# A nanobody against a winged helix-turn-helix protein

We started with a nanobody of 125 residues, modelled with its CDR1 and CDR3 loops lying against a largely helical face of its target, a winged helix-turn-helix domain-containing protein from Hyphomicrobiales. Nothing was measured in a laboratory: every structure and every outcome was computed.

The target: MPTTYAFGPFRLDVDGQLLFRHSELLPLGGRAVGLLHLLIQNAGQVVSKDVLIETAWSGLVVEESNLSVQIAALRRSLSVEKGADCWIETLARRGYRYIGPEASKLGSEPVHTPPLIMPKKPSIAVLPFDNLSDDPQQEYVARASSKTSL

The starting design: QVQLQESGGGLVQAGGSLRLSCAASGRSISIYSVGWFRQAPGKEREFVAAISGIDGTTKYVDSVKGRFTISRDNSKNTVYLEMNSLKPEDTAVYYCGADLNLFRTSPRPREYDYWGQGTQVTVSS

Co-folded model of the target and the binder:
Amino acid sequence: MPTTYAFGPFRLDVDGQLLFRHSELLPLGGRAVGLLHLLIQNAGQVVSKDVLIETAWSGLVVEESNLSVQIAALRRSLSVEKGADCWIETLARRGYRYIGPEASKLGSEPVHTPPLIMPKKPSIAVLPFDNLSDDPQQEYVARASSKTSL
Amino acid sequence: QVQLQESGGGLVQAGGSLRLSCAASGRSISIYSVGWFRQAPGKEREFVAAISGIDGTTKYVDSVKGRFTISRDNSKNTVYLEMNSLKPEDTAVYYCGADLNLFRTSPRPREYDYWGQGTQVTVSS
């Protein structure tokens, strides 16, 4: 069952490691997707830097600047929506907190959700791949659109 | 992502004891809340116990309180369920689940993101 979260105008496809705003796929690497998932799942709570690093770099020893780079990339992707970069709050010496709109888990266990449909190339010609790199700009995915009556 | 493997199940006489292990790999168990669930044939998966990731707060279903103890050993990347005074009603496949929300001890299976394969516990009279 695919796990998808909706918060404000955004959708996060956890299994596909994709972030959408309305119907537009946003560039975001897999590490930043993992950080976003952790933050929205712990909305309103301060998540320590150690927990965030363990989530995104499990088993690796990394500097806190690597975390800062991924948080900056996440904020940049959210900033396509005015004010959404502020939904990730920095708490000096403590960590980060998600303070944006409440995230709702989508997708029902008993009912198939249709797969997202990749649009043909009007603007982006890169197919989606799993991305485990530190570079959040390495993944490009064609826009997917879903407007259905519920 | 985290992979979970349960072990320690088996056949035991009523009144006996078992210790189940939920060993994590791929990720540290310390970044999850962990729950134990059980499923008897023909029944839904039911909550047994959970331990929060943030501070080790525990929760138990009433039928196991005083008999079962959940614990965490981060140095072994493992969560345990110590089961004492076992009853035939405890017979089930036991599953561990990992919840990315560190601050809760959820009794709801849908809130757990990752699951082990399960271990059989059979309590004979």
């Amino acid at each position: 069952m695919p796990t998808t979260y909706a918060f404000g105008p955004f959708r996060l496809d956890v299994d596909g490691q994709l972030l959408f705003r309305h119907s537009e796929l946003l560039p975001l690497g897999g590490r930043a997707v993992g950080l976003l998932h952790l933050l929205i799942q712990n909305a309103g709570q301060v998540v320590s830097k150690d927990v965030l690093i363990e989530t995104a770099w499990s088993g690796l020893v990394v500097e806190e600047s690597n975390l800062s780079v991924q948080i900056a990339a996440l904020r940049r992707s959210l900033s396509v929506e005015k004010g959404a970069d502020c939904w990730i709050e920095t708490l000096a010496r403590r960590g980060y907190r998600y303070i944006g709109p409440e995230a709702s888990k989508l997708g029902s266990e008993p009912v198939h959700t249709p797969p997202l449909i990749m649009p043909k190339k009007p603007s982006i010609a890169v197919l989606p791949f799993d991305n485990l790199s530190d570079d959040p700009q390495q993944e490009y995915v064609a826009r997917a659109s879903s407007k259905t009556s519920l | 992502q985290v992979q979970l493997q349960e072990s320690g199940g088996g056949l035991v006489q009523a009144g006996g004891s078992l210790r189940l292990s939920c060993a994590a790999s791929g990720r540290s168990i310390s970044i999850y809340s962990v729950g134990w669930f059980r499923q008897a044939p023909g029944k839904e998966r039911e909550f047994v116990a959970a331990i929060s990731g943030i501070d080790g707060t525990t929760k138990y279903v009433d039928s196991v309180k005083g008999r079962f103890t959940i614990s965490r050993d981060n140095s072994k990347n493992t969560v345990y369920l110590e089961m004492n005074s076992l009853k035939p009603e405890d017979t089930a496949v036991y599953y561990c689940g990992a919840d990315l929300n560190l601050f809760r001890t959820s009794p709801r299976p849908r809130e757990y993101d990752y699951w082990g394969q399960g271990t059989q516990v059979t309590v004979s009279s």

Numbering runs sequentially along each chain, without an antibody scheme. In the binder's CDR1, I31 rested on target V51, E54 and T55, with S28 also against E54. Binder G26 and R27 formed hydrogen bonds to target S58 and T55, respectively.

In CDR3, L100 nestled against target H37, L38 and Q41, and N101 hydrogen-bonded to the backbone of that glutamine. The backbones of binder L100 and L102 both bonded to target N42, while binder F103 covered target N42 and Q45. Farther along, the backbone of binder R110 reached K105 on a target strand.

Each trial altered the best design so far, which I'll call the reference, and was compared with it.

## The hydrophobic contacts

Trial 1 made the change F103W, and binding was predicted to be looser than in the reference. Tryptophan lay against target N42 and Q45 just as phenylalanine had, so the larger ring found no new partner. Binder D113 even gained a salt bridge to target K105. These contacts did not explain the decline.

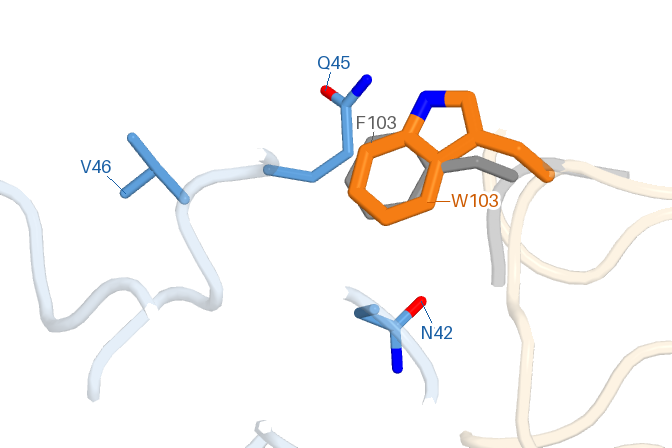
F103W beside target N42, Q45 and V46, with the old side chain in gray, the new one in orange and target residues in blue. Here and below, any dashes link polar atoms that lie close in one sampled model; some don't hold up in repeat predictions, and the text doesn't count them.

Swapped into the reference in trial 2, I31Y severely impaired predicted binding. Isoleucine had fitted against target V51, E54 and T55, whereas the tyrosine variant could not be placed reliably. A plausible reading is that this helical patch suited a compact, branched hydrocarbon and could not accommodate a long aromatic side chain.

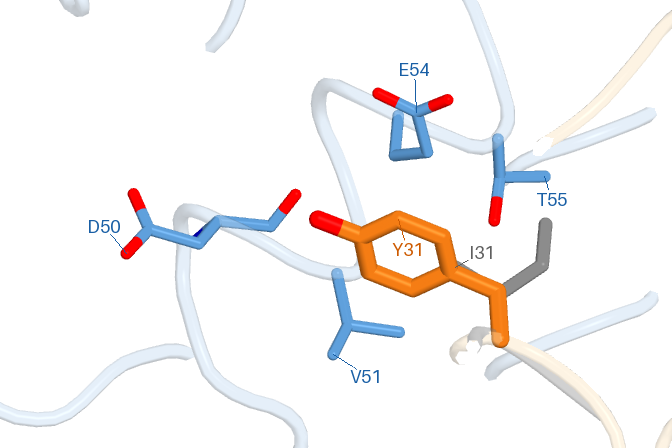
I31Y, with the variant laid onto the earlier pose, near target D50, V51, E54 and T55.

In trial 3, L100M within CDR3 favored binding in the model. Methionine kept leucine's contacts with target H37, L38 and Q41 and its backbone hydrogen bond to N42, while the pose shifted. With the partners unchanged, the longer, more flexible chain may simply have settled better against the helix. This design became the reference.

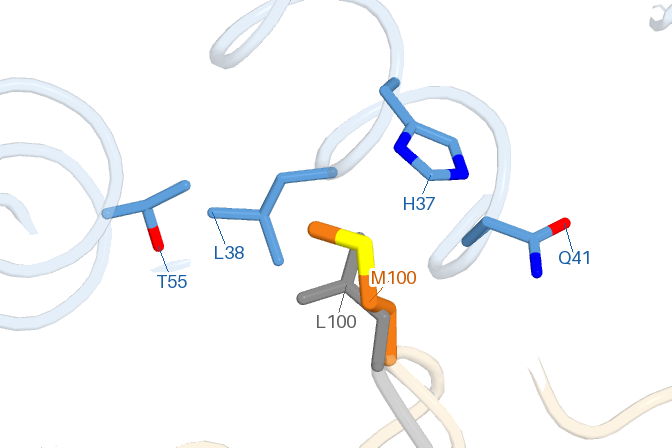
L100M among target H37, L38, Q41 and T55.

## The margins of the interface

Trial 4 gave reason to expect that I54L made binding weaker. Neither residue at this CDR2 position kept a lasting contact with the target, although the pose moved. Shifting the side chain's branch point might have altered the loop, but no direct contact accounted for the result.

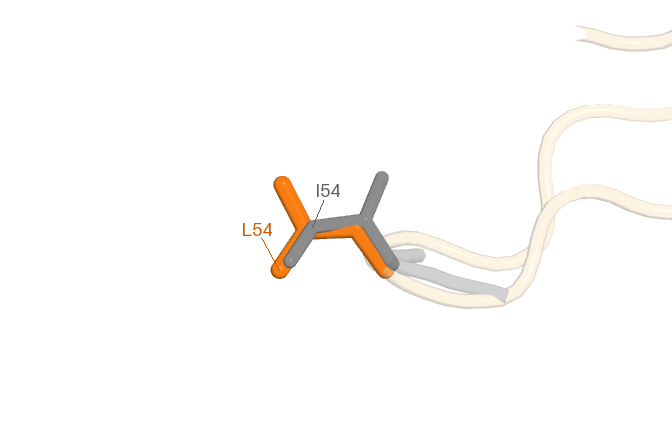
I54L, with no target residue close enough to be drawn.

In the variant carrying R104N and Y114P, trial 5, the predicted interaction was greatly weakened. Binder R104 had only grazed target Q41, and binder Y114 had only grazed target H37; afterwards, no dependable pose emerged. Losing a charge or forcing proline into the backbone could have disturbed CDR3, but the two effects could not be separated.

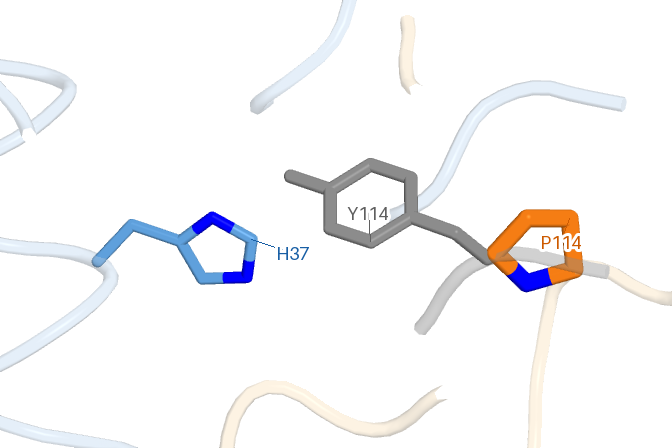
Y114P beside target H37.

## Around target Q41 and Q45

Trial 6 introduced F103Y, and the binder was predicted to bind more readily. The ring stayed on target Q45, gave up its packing against N42 and gained a hydrogen bond to the backbone of V46. As the pose adjusted, the backbone of binder S28 also bonded to target E54.

Compare that with tryptophan, which added bulk. Tyrosine kept the ring size and added a hydroxyl, which probably suited the exposed backbone of this target loop. The reference now carried M100 and Y103.

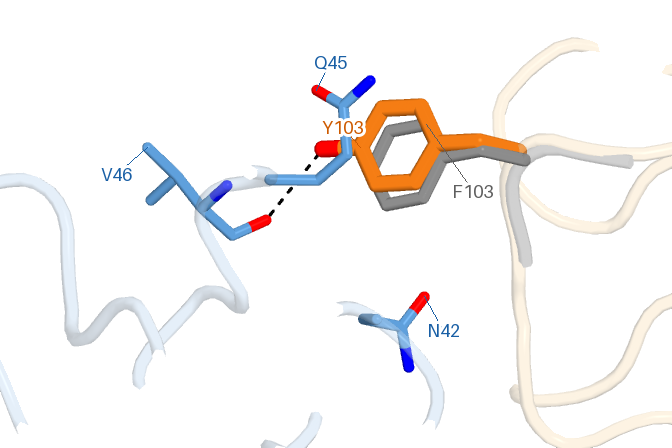
F103Y beside target N42, Q45 and V46.

Placed in that reference in trial 7, N101R sharply reduced predicted binding. Arginine still leaned on target Q41 but lost asparagine's hydrogen bond to its backbone. The pose shifted, and although binder S28 and L102 gained contacts, G26 and R27 lost their bonds to target S58 and T55. A short amide apparently had the reach that this backbone site required, while arginine was too long.

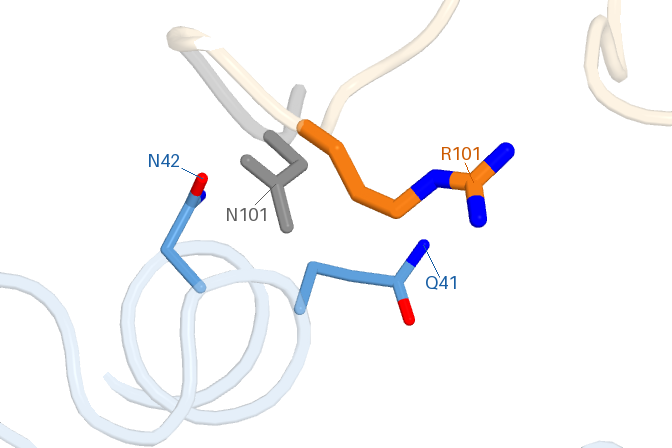
N101R beside target Q41 and N42.

## CDR2 and the helical face

In trial 8, I54L within CDR2 disfavored predicted binding, this time in the updated reference. Neither side chain engaged the target steadily, but in the altered pose binder R27 and S28 stopped packing against target T55 and E54. Seeing the penalty in two backgrounds suggested an indirect effect on how the binder sat.

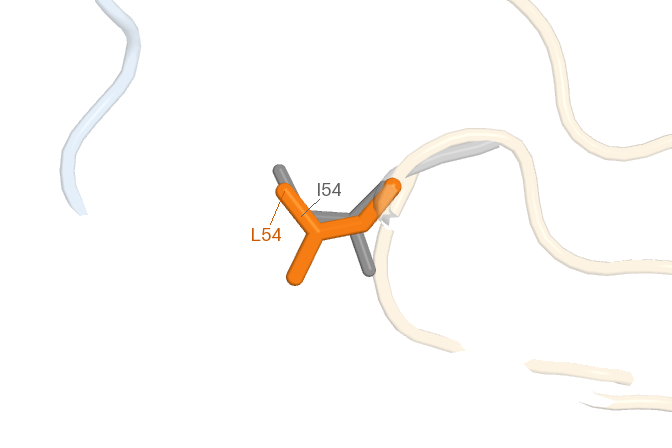
I54L, with the old binder laid onto the new pose and no target residue near enough to show.

In trial 9, I31P together with N101V was expected to make binding much weaker. Proline retained target E54 but let go of V51 and T55, and valine touched target Q41 without bonding to its backbone. Binder S28 and S30 found new hydrogen bonds, while Y103 lost its bond to target V46. Both changes removed contacts, so this trial alone could not divide the blame.

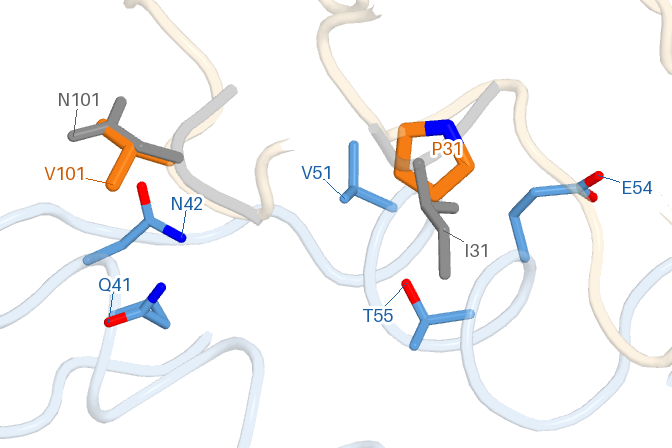
I31P and N101V near target Q41, N42, V51, E54 and T55, with the old binder laid onto the new pose.

In the D55G and M100L variant of trial 10, the modelled interaction was weakened. Binder position 55 had no stable target partner before or after, and leucine kept methionine's contacts with target H37, L38, Q41 and N42. CDR1 lost contacts, though binder D113 gained a salt bridge to target K105. The result agreed with the earlier preference for methionine, but the glycine might also have contributed.

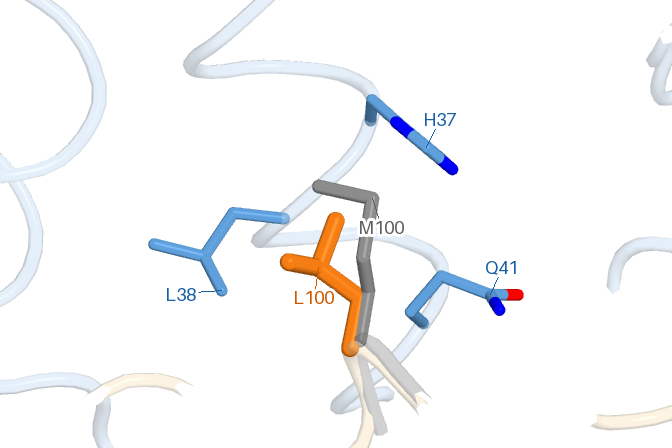
M100L against target H37, L38 and Q41, with the old binder laid onto the new pose.

Trial 11 brought in N101A, and the binder was predicted to bind far less readily. Alanine merely brushed target Q41 and N42, and the hydrogen bond to the Q41 backbone disappeared. Binder S28 and Y103 also lost bonds, despite gains at L102 and D113. Arginine, valine and alanine had now all lost the same bond at position 101, suggesting that asparagine helped hold CDR3 in register.

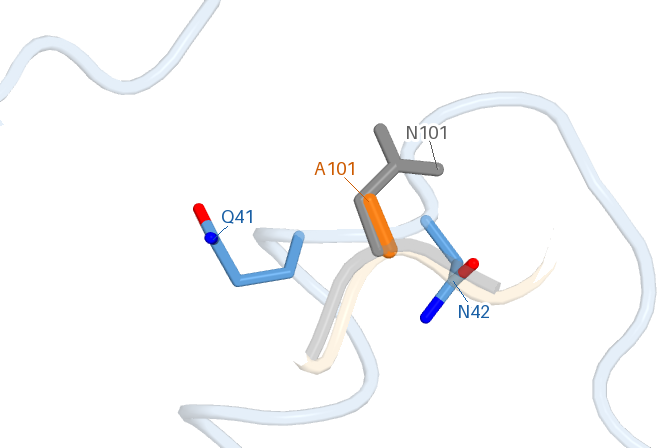
N101A near target Q41 and N42, with the old binder laid onto the new pose.

Trial 12 took I31P alone, and the computed binding was looser than in the reference. Proline only skimmed target V51, E54 and T55, where isoleucine had packed, and the neighboring CDR1 hydrogen bonds rearranged. Its ring probably offered too little reach while constraining the backbone. The loss was smaller than in trial 9, implying that N101V had added harm there.

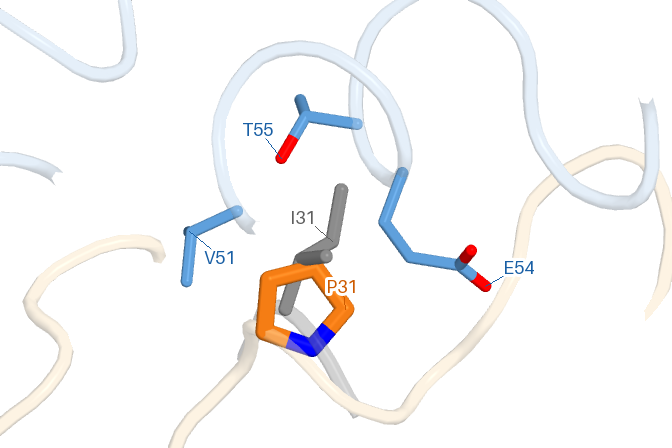
I31P near target V51, E54 and T55, with the old binder laid onto the new pose.

## The flanks of CDR3

Swapped into the reference in trial 13, D113W greatly impaired modelled binding. Aspartate had hydrogen-bonded to target Y5 and Q41. Tryptophan instead spread across target T3, Y5, V14 and H37 in a shifted pose. Notice that it touched more of the target and still fared worse: the packing apparently could not replace a small, well-placed polar group.

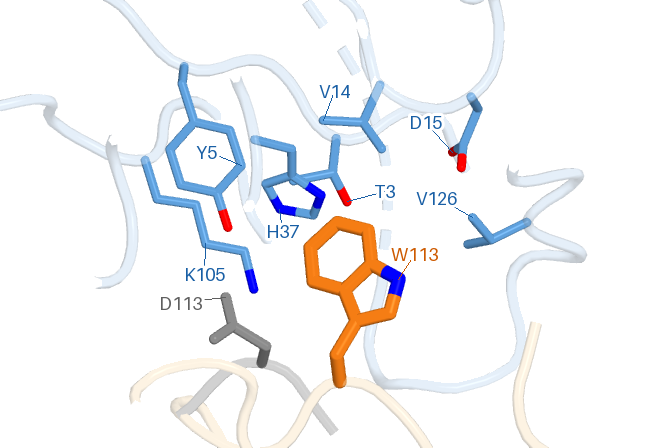
D113W among target residues including T3, Y5, V14, H37 and K105.

In trial 14, D99I near the start of CDR3 strongly disfavored predicted binding. Both residues made only glancing contact with target Q41, yet the binder adopted a different pose. That contact explained little. Aspartate may have supported the shape of the loop that presented M100 and N101.

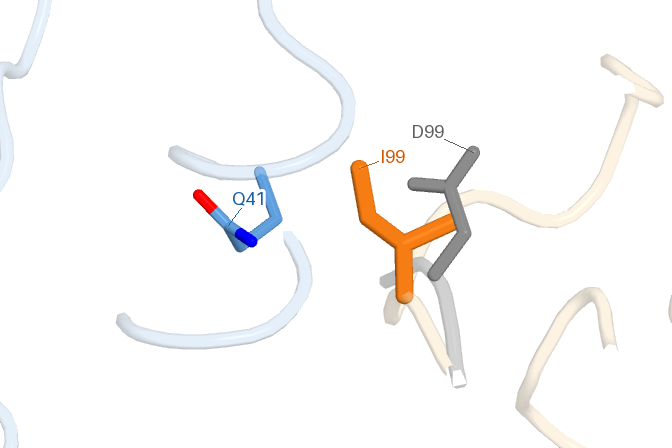
D99I beside target Q41, with the old binder laid onto the new pose.

Trial 15 gave reason to expect that R110D made binding neither stronger nor weaker. The backbone hydrogen bond to target K105 faded to a light touch, and binder R27 lost its packing on target T55. You might have expected an acid to pair with that lysine, but no salt bridge formed. The position seemed tolerant of charge reversal, and the reference kept arginine.

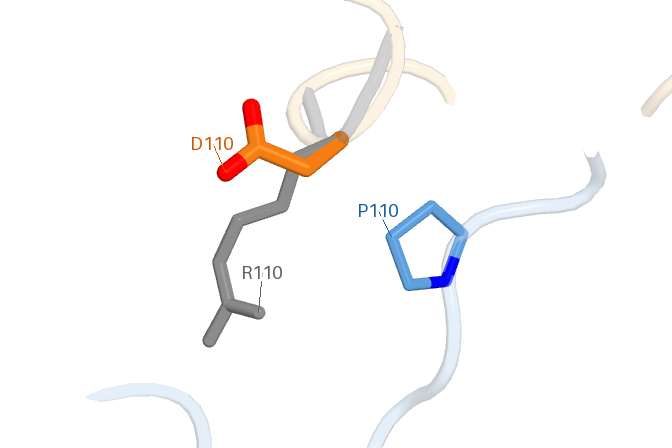
R110D near target P110, with the old binder laid onto the new pose.

In the Y112D variant of trial 16, the computed interaction was drastically weakened. Tyrosine had bonded to target K105 through its backbone; with aspartate, the binder's placement became uncertain. Since aspartate has the same backbone groups, the aromatic ring may have been needed to support CDR3 itself.

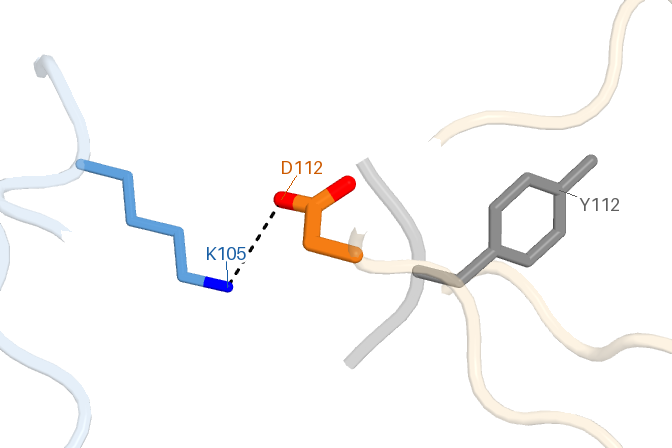
Y112D beside target K105.

## Across the binding loops

Trial 17 paired G53A with R108S, and the binder was predicted to bind more readily. Neither position held a steady target contact before or after, but the pose shifted. Binder L102 gained packing on target N42, and binder D113 gained packing on target Y5 and a hydrogen bond to H37.

In exchange, the bonds from binder D113 to target Q41 and from binder Y103 to target V46 disappeared, as did R27's packing on target T55. The benefit was presumably indirect and could not be assigned to either change alone. Both entered the reference.

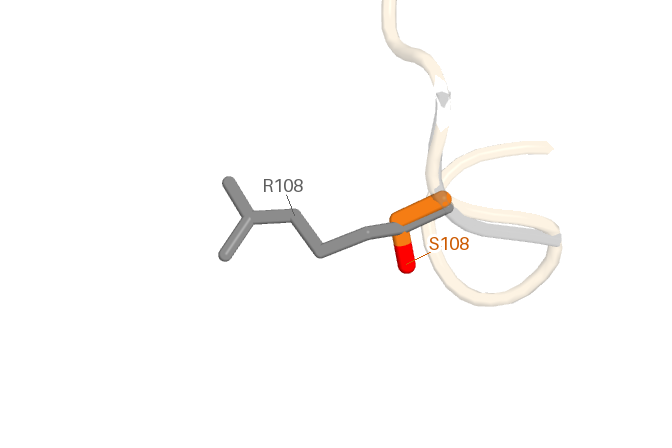
R108S, with the old binder laid onto the new pose and no target residue close enough to be drawn.

Trial 18 combined I31P and M100L, and binding was predicted to be looser than in the reference. Proline traded isoleucine's packing for faint contact with target V51 and T55. Leucine kept target H37, L38 and the bond to N42, but lost Q41. Binder D113 and Y114 also stopped packing against target H37. This fitted the earlier results at both positions, without showing each one's share, and neither change was kept.

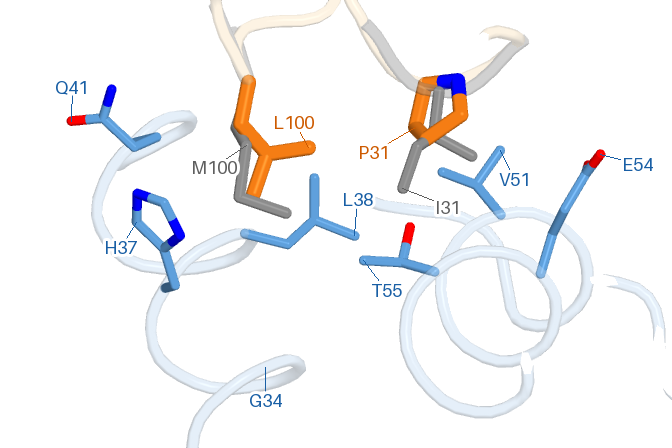
M100L and I31P near target G34, H37, L38, Q41, V51, E54 and T55.

## The whole interface

The best design was the one from trial 17, carrying G53A, L100M, F103Y and R108S. Its predicted binding was far better than that of the starting design, and its interface was modelled with confidence.

Its sequence: QVQLQESGGGLVQAGGSLRLSCAASGRSISIYSVGWFRQAPGKEREFVAAISAIDGTTKYVDSVKGRFTISRDNSKNTVYLEMNSLKPEDTAVYYCGADMNLYRTSPSPREYDYWGQGTQVTVSS

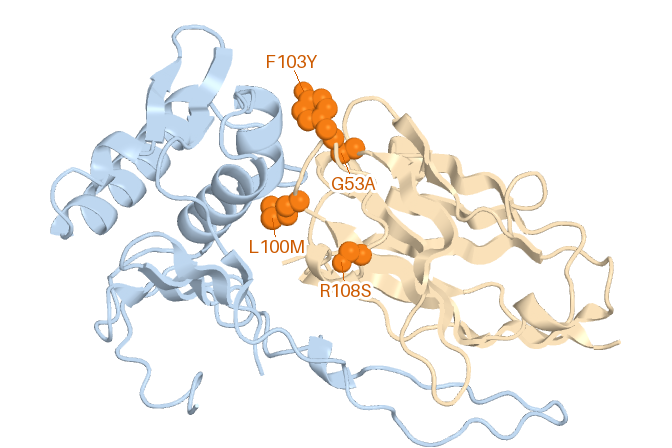
The whole final complex, with the target in pale blue, the binder in pale orange and side chains that differ from the start as orange spheres.

So what did this target want from a binder? On its helices, the predictions favored aliphatic side chains: isoleucine at binder position 31 against target V51, E54 and T55, and flexible methionine at 100 against target H37, L38 and Q41. Binder L102, never varied, bridged the two patches, while R27 and S28 supplied hydrogen bonds alongside.

Around that core, the predictions favored short polar groups: asparagine at binder position 101 for the backbone of target Q41, and aspartate at 113, which ended up bonded to target Y5 and H37 and paired with K105. Tyrosine was the preferred ring at 103, against target Q45, although its hydrogen bond did not persist. Binder Y114 completed the surface against target V14 and H37.

The predictions argued against bulky replacements at binder positions 31, 103 and 113, proline at 31, and losing the amide at 101. They also favored keeping I54, D99 and Y112, and taking A53 and S108 as a pair, probably because side chains that hardly met the target still shaped the loops that did.